# Designing a minibinder against a Burkholderiaceae LTXXQ motif family protein

Target, an LTXXQ motif family protein from Burkholderiaceae: MKKTLVILACAFAANGVFAQASAPAAAPTPASPAAKHEARIEDRISYLHKQLKITPAQEDQWKTFADAMRDDGETMGQLYEQRIKNASTQSAIDNMQDYANLTQAHADGIKKILAAFQPLYNSFTPEQKKLADDTFRERMGPREHRGAHAKSQK

Starting minibinder: SLEEEVLEALSEFYDFIEEYGEEYGEDGYLNNALLEEAFEEAYEIMKDNYSPYTMDLLEEYYEYFFGI

The two are predicted to dock like this:
Amino acid sequence: MKKTLVILACAFAANGVFAQASAPAAAPTPASPAAKHEARIEDRISYLHKQLKITPAQEDQWKTFADAMRDDGETMGQLYEQRIKNASTQSAIDNMQDYANLTQAHADGIKKILAAFQPLYNSFTPEQKKLADDTFRERMGPREHRGAHAKSQK
Amino acid sequence: SLEEEVLEALSEFYDFIEEYGEEYGEDGYLNNALLEEAFEEAYEIMKDNYSPYTMDLLEEYYEYFFGI
């Protein structure tokens, strides 16, 4: 965060040269939420590769798992972009339908990730299985625990 | 607009977890336990600055995008 990039320093020039301000994209620009989510997925994949001690013999199965994670992220990102764009104009029925579609797509994506992970997991040594089991164990439950955090619970 | 407010909230959330990752992460990376702590703290800070609808969408986004 301390490294907020400001690309506007040279954007204002003489009349008629504004188009050149977009040409020099040498410095990184603040990424959209979709681009930041893609970056998070790649960081997660890299972290898991190291954390689970993936071996060269496991790399093909690893790639299948990683691609399933990327595919899920892309699908969910596209669906959520539409949900945000449509939020102010949706009927209650449309809203419920979009929520159902998101939930279904998420479940389908998780199933594909699991299908890719299972043969990889079966190839793991006992040490790798322990690392995986520890890594994927949720410290807090999904929605239930999130609400509990917000209260110092009286 | 509502779309603009939600996108602004998402941007603020990502900025927050980047900063949180610099302080508490491994090379900037937050594992899922630390990410949950970061989200909970970001939510408390942001809820006073955004509509309840926007905060509901942010929570929904987090649930679907950071579960694995």

All structures and binding outcomes here come from computation, and none has been measured.

## The first helix and the middle of the binder

The first candidate carries Y14W+E36D. The binder's Tyr14 rests against the target's Pro33, Lys36 and His37, while its Glu36 only grazes target Arg146. Predicted binding is improved, and this candidate becomes the template. The binder settles into a shifted position, with Trp14 keeping the tyrosine's partners and also reaching target Arg40. Asp36 forms a salt bridge with target Arg139 and a hydrogen bond to the backbone of Met140. The larger ring and the new charge pair could each help, but their effects cannot be separated.

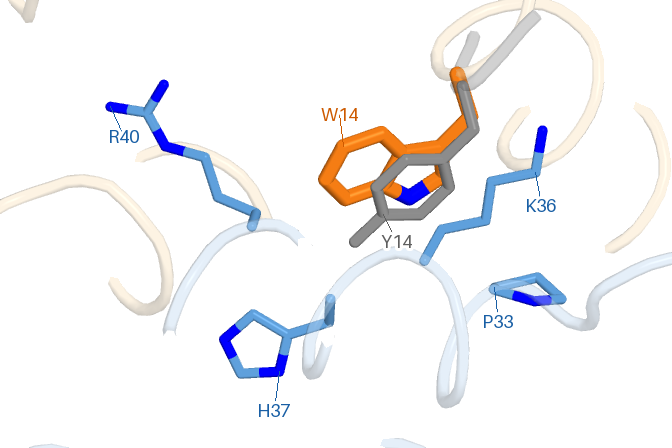
Y14W beside target Pro33, Lys36, His37 and Arg40, with the old side chain gray, the new one orange and target residues blue. Only one of the repeated predictions is pictured each time, with dashes for its possible hydrogen bonds; only those that persist from model to model count as bonds in the text.

E3D+L7G shortens two side chains in the first helix. Glu3 lies against target Ile84 and Lys85, and Leu7 also meets Ile84. The pair is computed to be unfavorable. The binder moves, Asp3 retains only Ile84, and Gly7 loses touch with the target. Removing leucine probably uncovers hydrophobic surface, and glycine tends to destabilize a helix.

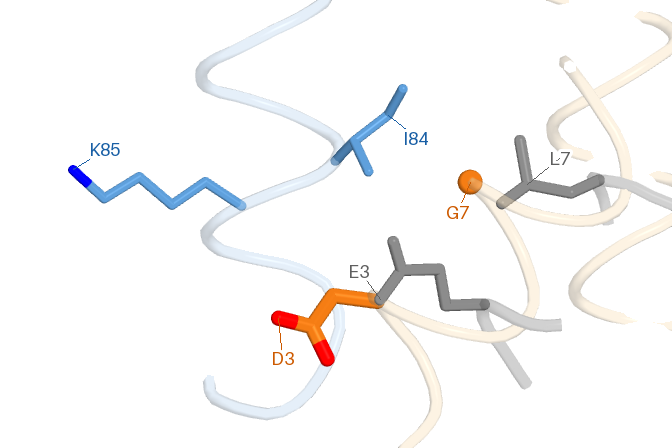
E3D+L7G near target Ile84 and Lys85.

## Aromatic side chains and the central loop

In Y61S+F65L, two rings of the third helix are replaced. Tyr61 contacts target Tyr80, and Phe65 sits among His37, Met76, Gly77 and Tyr80. Predicted binding is essentially unchanged, so the template stays. Ser61 still touches Tyr80, while Leu65 keeps His37 and Met76 and hydrogen-bonds to His37 through its backbone. Neither position seems to require a ring.

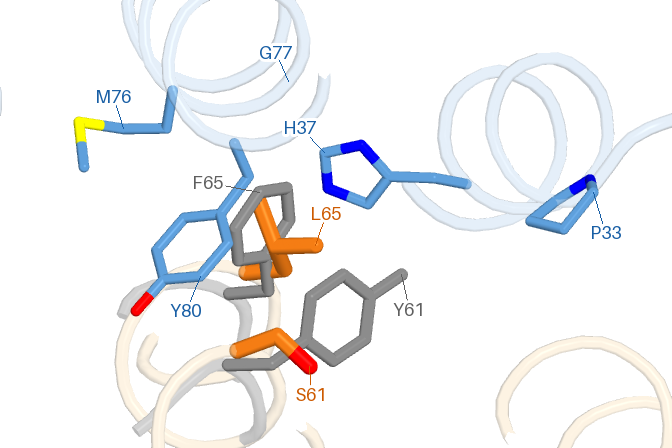
Y61S+F65L with target Pro33, His37, Met76, Gly77 and Tyr80.

Next comes N32D+E44Y. The binder's Asn32 hydrogen-bonds to target Arg40 and leans on Arg139, whereas its Glu44 has no lasting partner on the target. These mutations are expected to reduce affinity. Asp32 forms salt bridges with target Arg44 and Arg139 but gives up Arg40. The binder shifts, and its Ala33 loses a backbone hydrogen bond to target Glu138. With Tyr44 still off the interface, the likelier explanation is that the new charge pairs displace a better arrangement.

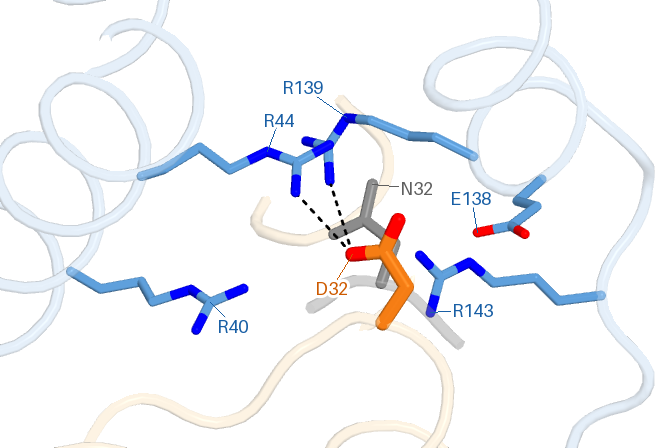
N32D among target Arg40, Arg44, Glu138, Arg139 and Arg143.

D27E+N31K alters the loop between the first two helices. Asp27 makes no persistent contact, and Asn31 touches target Tyr47 and Glu138. The computation finds no real difference in binding, and the template is retained. Glu27 remains free, while Lys31 keeps only Tyr47 and forms no salt bridge with Glu138. Opposite charges in the same neighborhood do not necessarily pair.

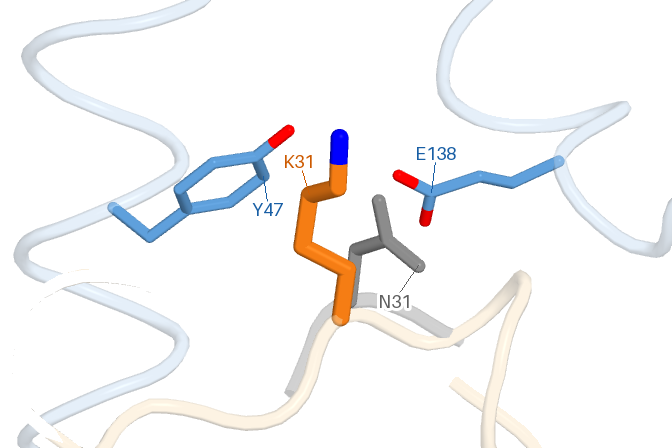
N31K beside target Tyr47 and Glu138.

## The chain ends and the third helix

L2W+E60Y introduces two large rings. Leu2 rests on target Ala87 and Ser88. Glu60 forms a salt bridge with target Arg83, hydrogen-bonds to Tyr80 and lies against Tyr99. Predicted binding is reduced. Trp2 keeps only Ser88, and Tyr60 only Tyr99. A neutral ring cannot replace the carboxylate's pairing with arginine, which plausibly accounts for some of the loss.

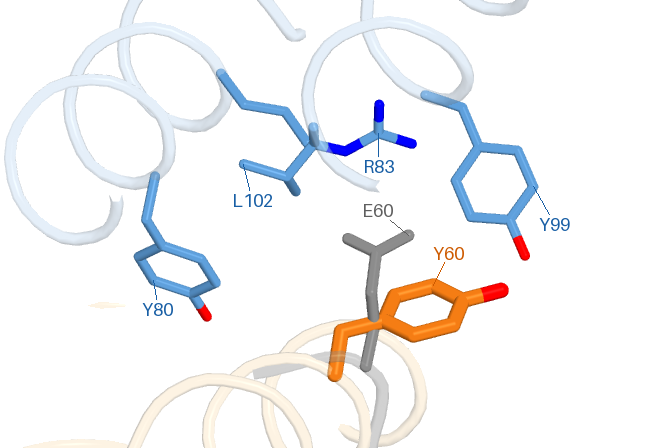
E60Y with target Tyr80, Arg83, Tyr99 and Leu102.

L2H+I68Q makes both ends of the binder more polar. Leu2 again starts against target Ala87 and Ser88, while Ile68 contacts target Ile110 and hydrogen-bonds to Arg44 through its backbone. The combination is computed to be unfavorable. His2 touches only Ser88. Gln68 preserves the backbone bond and adds a hydrogen bond to target Asp72, but leaves Ile110. An amide may be a poor substitute for that hydrophobic contact, although His2 could share the blame.

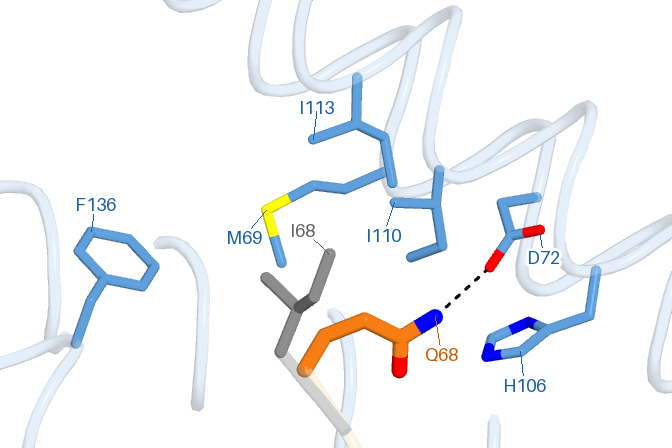
I68Q with target Met69, Asp72, His106, Ile110, Ile113 and Phe136.

With Y53R+G67S, the residues replaced are Tyr53, which sits against target Ala87, and Gly67, which just brushes Arg139. The pair is expected to enhance affinity and is carried forward as the new template. Arg53 hydrogen-bonds to target Asn95, despite approaching the positively charged Arg83. Ser67 hydrogen-bonds to target His106 and, through its backbone, to Arg139. These bonds may outweigh the repulsion, but neither mutation is tested alone.

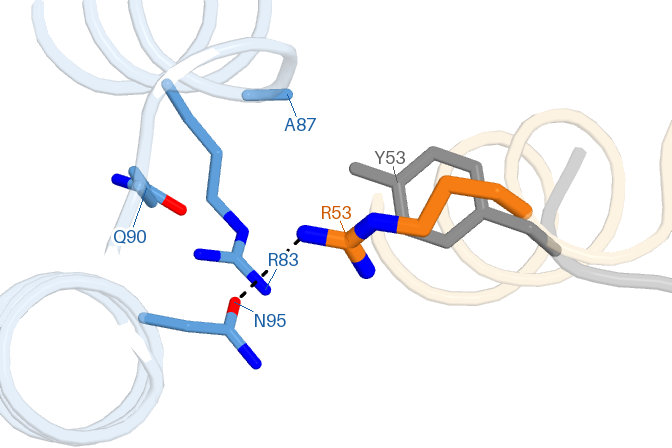
Y53R near target Arg83, Ala87, Gln90 and Asn95.

Y64F+F65H changes neighboring rings. Tyr64 nestles among target Met76, Leu102, Thr103 and His106, with a hydrogen bond to Thr103. Phe65 contacts target His37, Met76, Gly77 and Tyr80. Predicted binding is improved, and both mutations join the template. Phe64 loses the hydrogen bond but keeps its neighbors and adds Tyr99. His65 lies against His37 and Tyr80, bonding to His37 through its backbone. The rings may fit better as a pair, though the contacts do not show which matters.

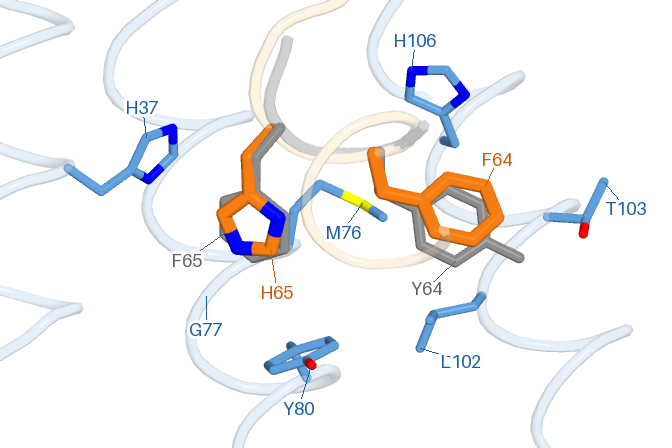
Y64F+F65H among target His37, Met76, Gly77, Tyr80, Leu102, Thr103 and His106.

## Around the target's Arg40 and Tyr80

In N32F+L57E, a polar residue turns hydrophobic and a hydrophobic one turns charged. Asn32 hydrogen-bonds to target Arg40 and touches Arg139. Leu57 rests against target Arg83, with its backbone bonded to Tyr80. Predicted binding is sharply reduced. Phe32 contacts Arg44 and Arg139 but loses the bond to Arg40, as aspartate did. Glu57 adds a hydrogen bond to Tyr80 yet leaves Arg83. Both lost interactions may contribute.

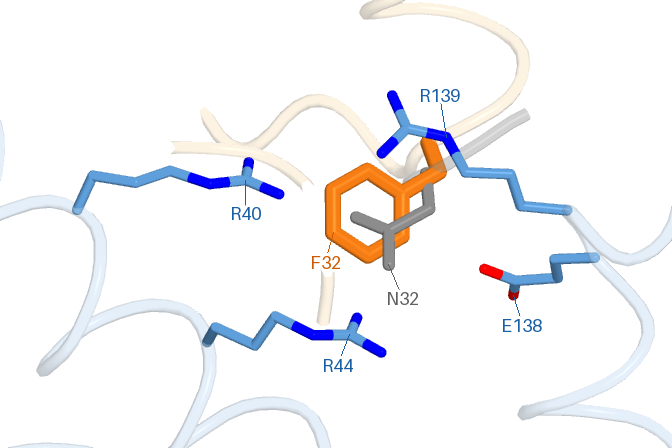
N32F with target Arg40, Arg44, Glu138 and Arg139.

The template's Trp14 spans target Lys36, His37 and Arg40, and its Glu41 stays clear of the target. Replacing them through W14Q+E41Y is computed to be strongly unfavorable. Gln14 reaches only Lys36, and Tyr41 finds no partner. The binder's Leu30 and Asn32 also lose their hydrogen bonds to Arg40, and His65 its bond to His37. This suggests that the broad tryptophan ring supports the polar contacts around it.

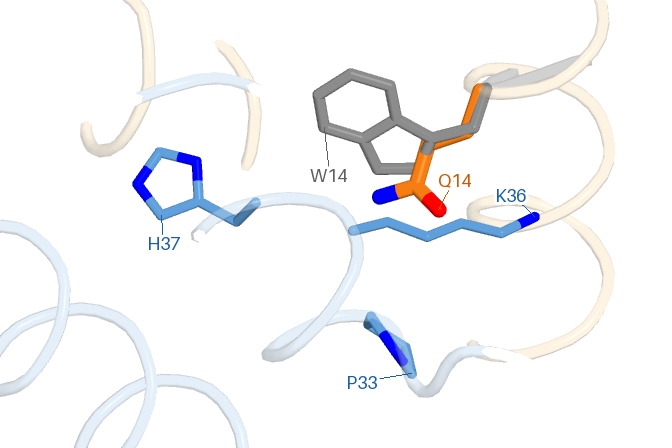
W14Q near target Pro33, Lys36 and His37, with the old binder superimposed on the new pose.

L10W+W14Y moves the tryptophan one helical turn back. Leu10 touches target Pro33, and Trp14 covers Lys36, His37 and Arg40. The exchange is expected to reduce affinity. Trp10 extends to target Tyr80 and Ile84, but the binder's Val6 loses Tyr80, and Tyr14 reaches Pro33 instead of Arg40. The added bulk at position 10 apparently does not make up for the smaller ring at 14, or is itself a burden.

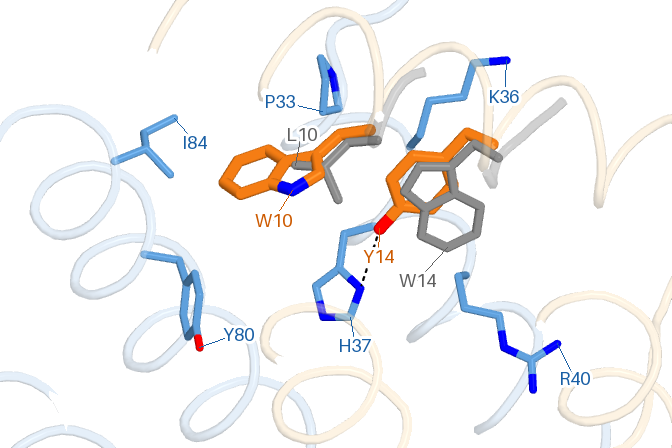
L10W+W14Y with target Pro33, Lys36, His37, Arg40, Tyr80 and Ile84.

E18Q+Y29I concerns Glu18, which forms a salt bridge with target Lys36, and Tyr29, which lies along target Arg40, Asp43, Arg44 and Tyr47 and hydrogen-bonds to both arginines. Predicted binding is greatly reduced. Neither new residue holds on to the target, the binder changes position, and its Leu30 and Asn32 lose their bonds to Arg40. Tyrosine, offering both a flat surface and a polar group, probably anchors this loop, although the lost salt bridge may matter too.

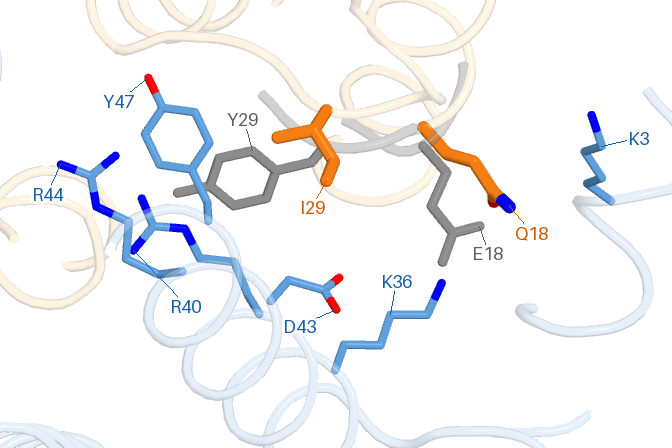
E18Q+Y29I with target Lys3, Lys36, Arg40, Asp43, Arg44 and Tyr47.

E26L+F66I places aliphatic residues in the loop and tail. Glu26 scarcely meets target Tyr47, while Phe66 rests on Arg40 and bonds to Arg139 through its backbone. Predicted binding is about the same, and the template stands. Leu26 is out of contact and Ile66 only skims Arg40, so Phe66 appears less important than its contacts suggest.

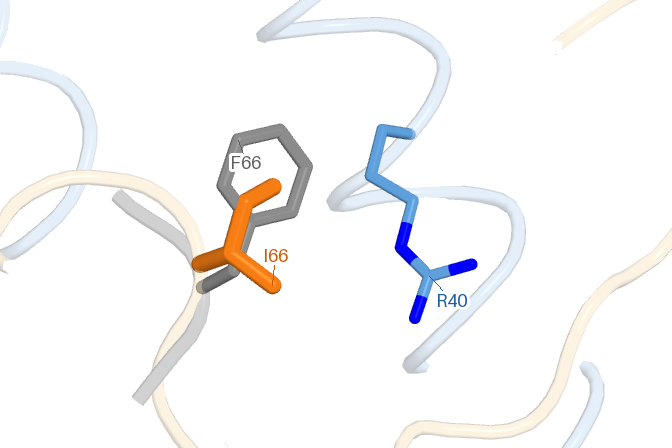
F66I beside target Arg40.

The second helix receives L35Y+D36E. Leu35 lightly touches target Arg40, and Asp36 pairs with Arg139. This candidate is computed to be unfavorable. Tyr35 now presses against Arg40, and Glu36 forms salt bridges with target Arg139 and Arg146. However, the binder's Tyr29 no longer lies against Arg40 and Arg44, and Leu30 loses its bond to Arg40. The new ring may crowd the loop, or the longer acid may pull it out of place.

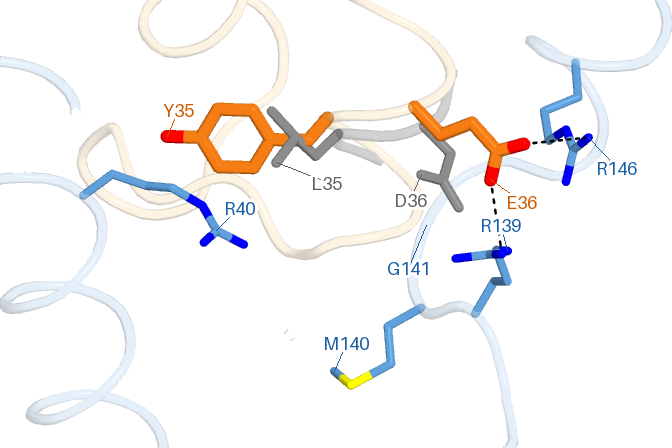
L35Y+D36E near target Arg40, Arg139, Met140, Gly141 and Arg146.

## The N-terminal tip

L2R+E3P replaces Leu2, next to target Ala87 and Ser88, and Glu3, which contacts Ile84 and forms a salt bridge with Lys85. Expected affinity holds level, and neither mutation is kept. Arg2 hardly reaches Ser88, while Pro3 stays against Ile84 and Lys85 without the charge pair. Proline is often tolerated in a helix's first turn. The result also suggests that losing the Leu2 contacts was not the main problem in earlier candidates.

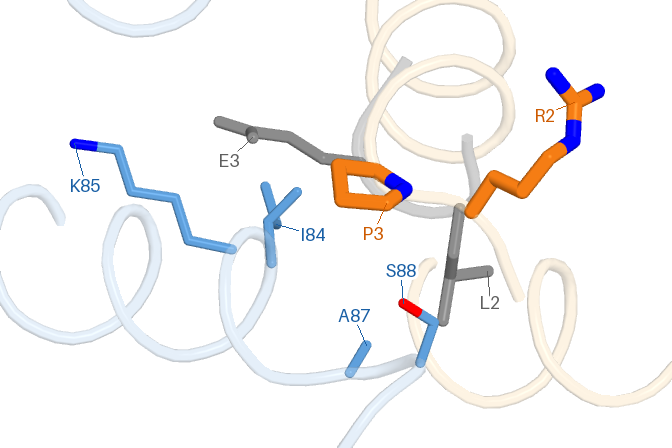
L2R+E3P beside target Ile84, Lys85, Ala87 and Ser88.

E3Q+E63A removes two negative charges: Glu3, paired with target Lys85, and Glu63, at the fringe of target Tyr99 and His106. The pair is computed to be neutral, leaving the template in place. Gln3 still lies against Ile84 and Lys85, and Ala63 grazes His106. The salt bridge to Lys85 again looks dispensable.

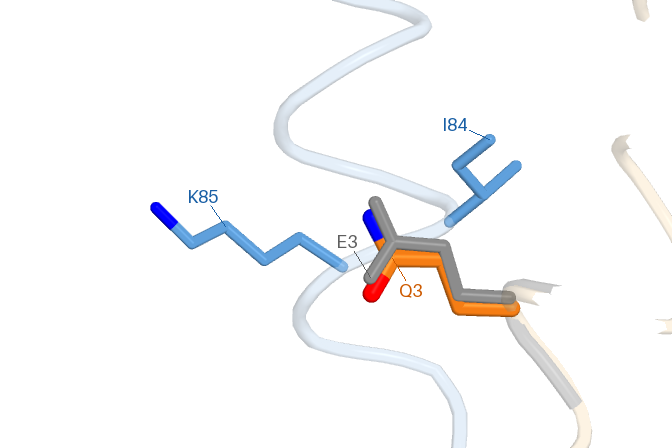
E3Q with target Ile84 and Lys85.

## The second helix and the pocket at Leu102

N32D+F64L revisits Asn32, hydrogen-bonded to target Arg40, together with Phe64, which is surrounded by target Met76, Tyr99, Leu102, Thr103 and His106. Predicted binding is reduced. Asp32 again trades Arg40 for salt bridges with Arg44 and Arg139, and it sits close to the target's negatively charged Glu138. Leu64 loses Tyr99 and Thr103. Charge repulsion and a less well filled pocket are both plausible causes.

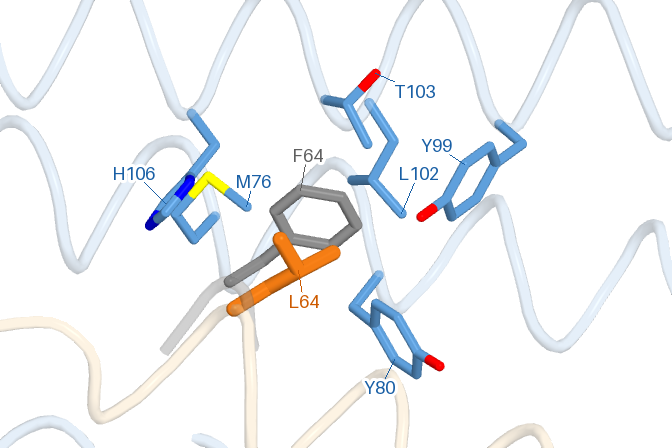
F64L among target Met76, Tyr80, Tyr99, Leu102, Thr103 and His106.

E40L+F64Y replaces the binder's Glu40, which touches target Arg146, and returns the Phe64 in that same pocket to tyrosine. Predicted binding is effectively unchanged, and the template is kept. Leu40 contacts target Met140 instead, while Tyr64 regains the hydrogen bond to Thr103 and gives up Tyr99. Either ring seems to suit the pocket, so the earlier predicted gain cannot simply be credited to Y64F.

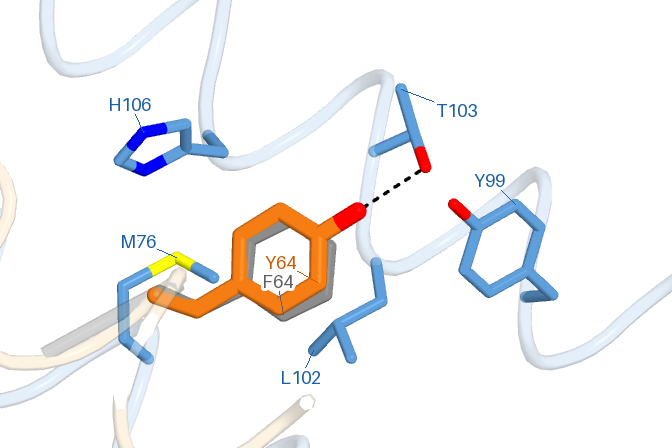
F64Y with target Met76, Tyr99, Leu102, Thr103 and His106.

## What the target wants from a binder

The best design carries Y14W+E36D+Y53R+Y64F+F65H+G67S. Its predicted binding is greatly improved over the start, and its interface is modelled with confidence.

Final minibinder: SLEEEVLEALSEFWDFIEEYGEEYGEDGYLNNALLDEAFEEAYEIMKDNYSPRTMDLLEEYYEFHFSI

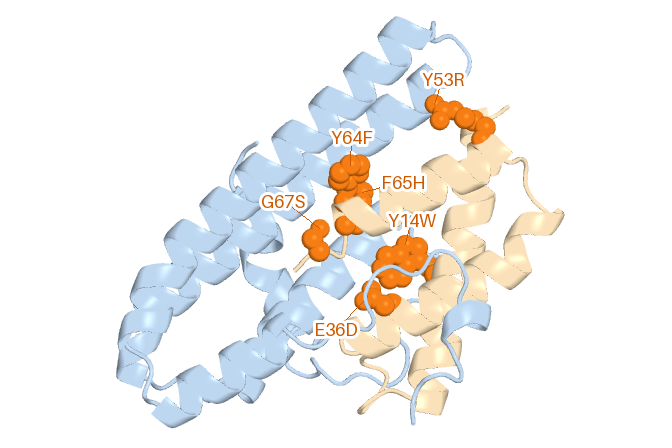
The final complex, with the target pale blue, the binder pale orange and the side chains that differ from the start as orange spheres.

Because the mutations come in pairs, preferences at single positions remain inferences. The predictions most clearly favor a binder that surrounds target Arg40, with a large ring at binder position 14 (Trp), a hydrogen-bonding aromatic at 29 (Tyr) and a neutral amide at 32 (Asn). Every strongly unfavorable candidate changes one of these residues. Nearby, the favored acids are Glu18 for target Lys36 and the short Asp36 for target Arg139.

Along the third helix and tail, the predictions favor Phe or Tyr at 64 in the pocket around target Leu102, an acid at 60 facing Arg83, and hydrogen-bonding side chains at 53 and 67 for target Asn95 and His106. The binder's His65 belongs to a favorable pair, although that position accepts other residues. Hydrophobic side chains at 7, 57 and 68 appear worth keeping, against target Ile84, Arg83 and Ile110. Binder positions 2, 3, 26, 27, 31, 40, 61, 63 and 66 each tolerate at least one substitution.

The predictions argue against glycine at 7, smaller side chains at 14, 29 or 64, and aspartate or phenylalanine at 32. Extra bulk at 10 or 35 is also suspect. Above all, they disfavor gaining a new salt bridge or contact at the expense of the network around target Arg40.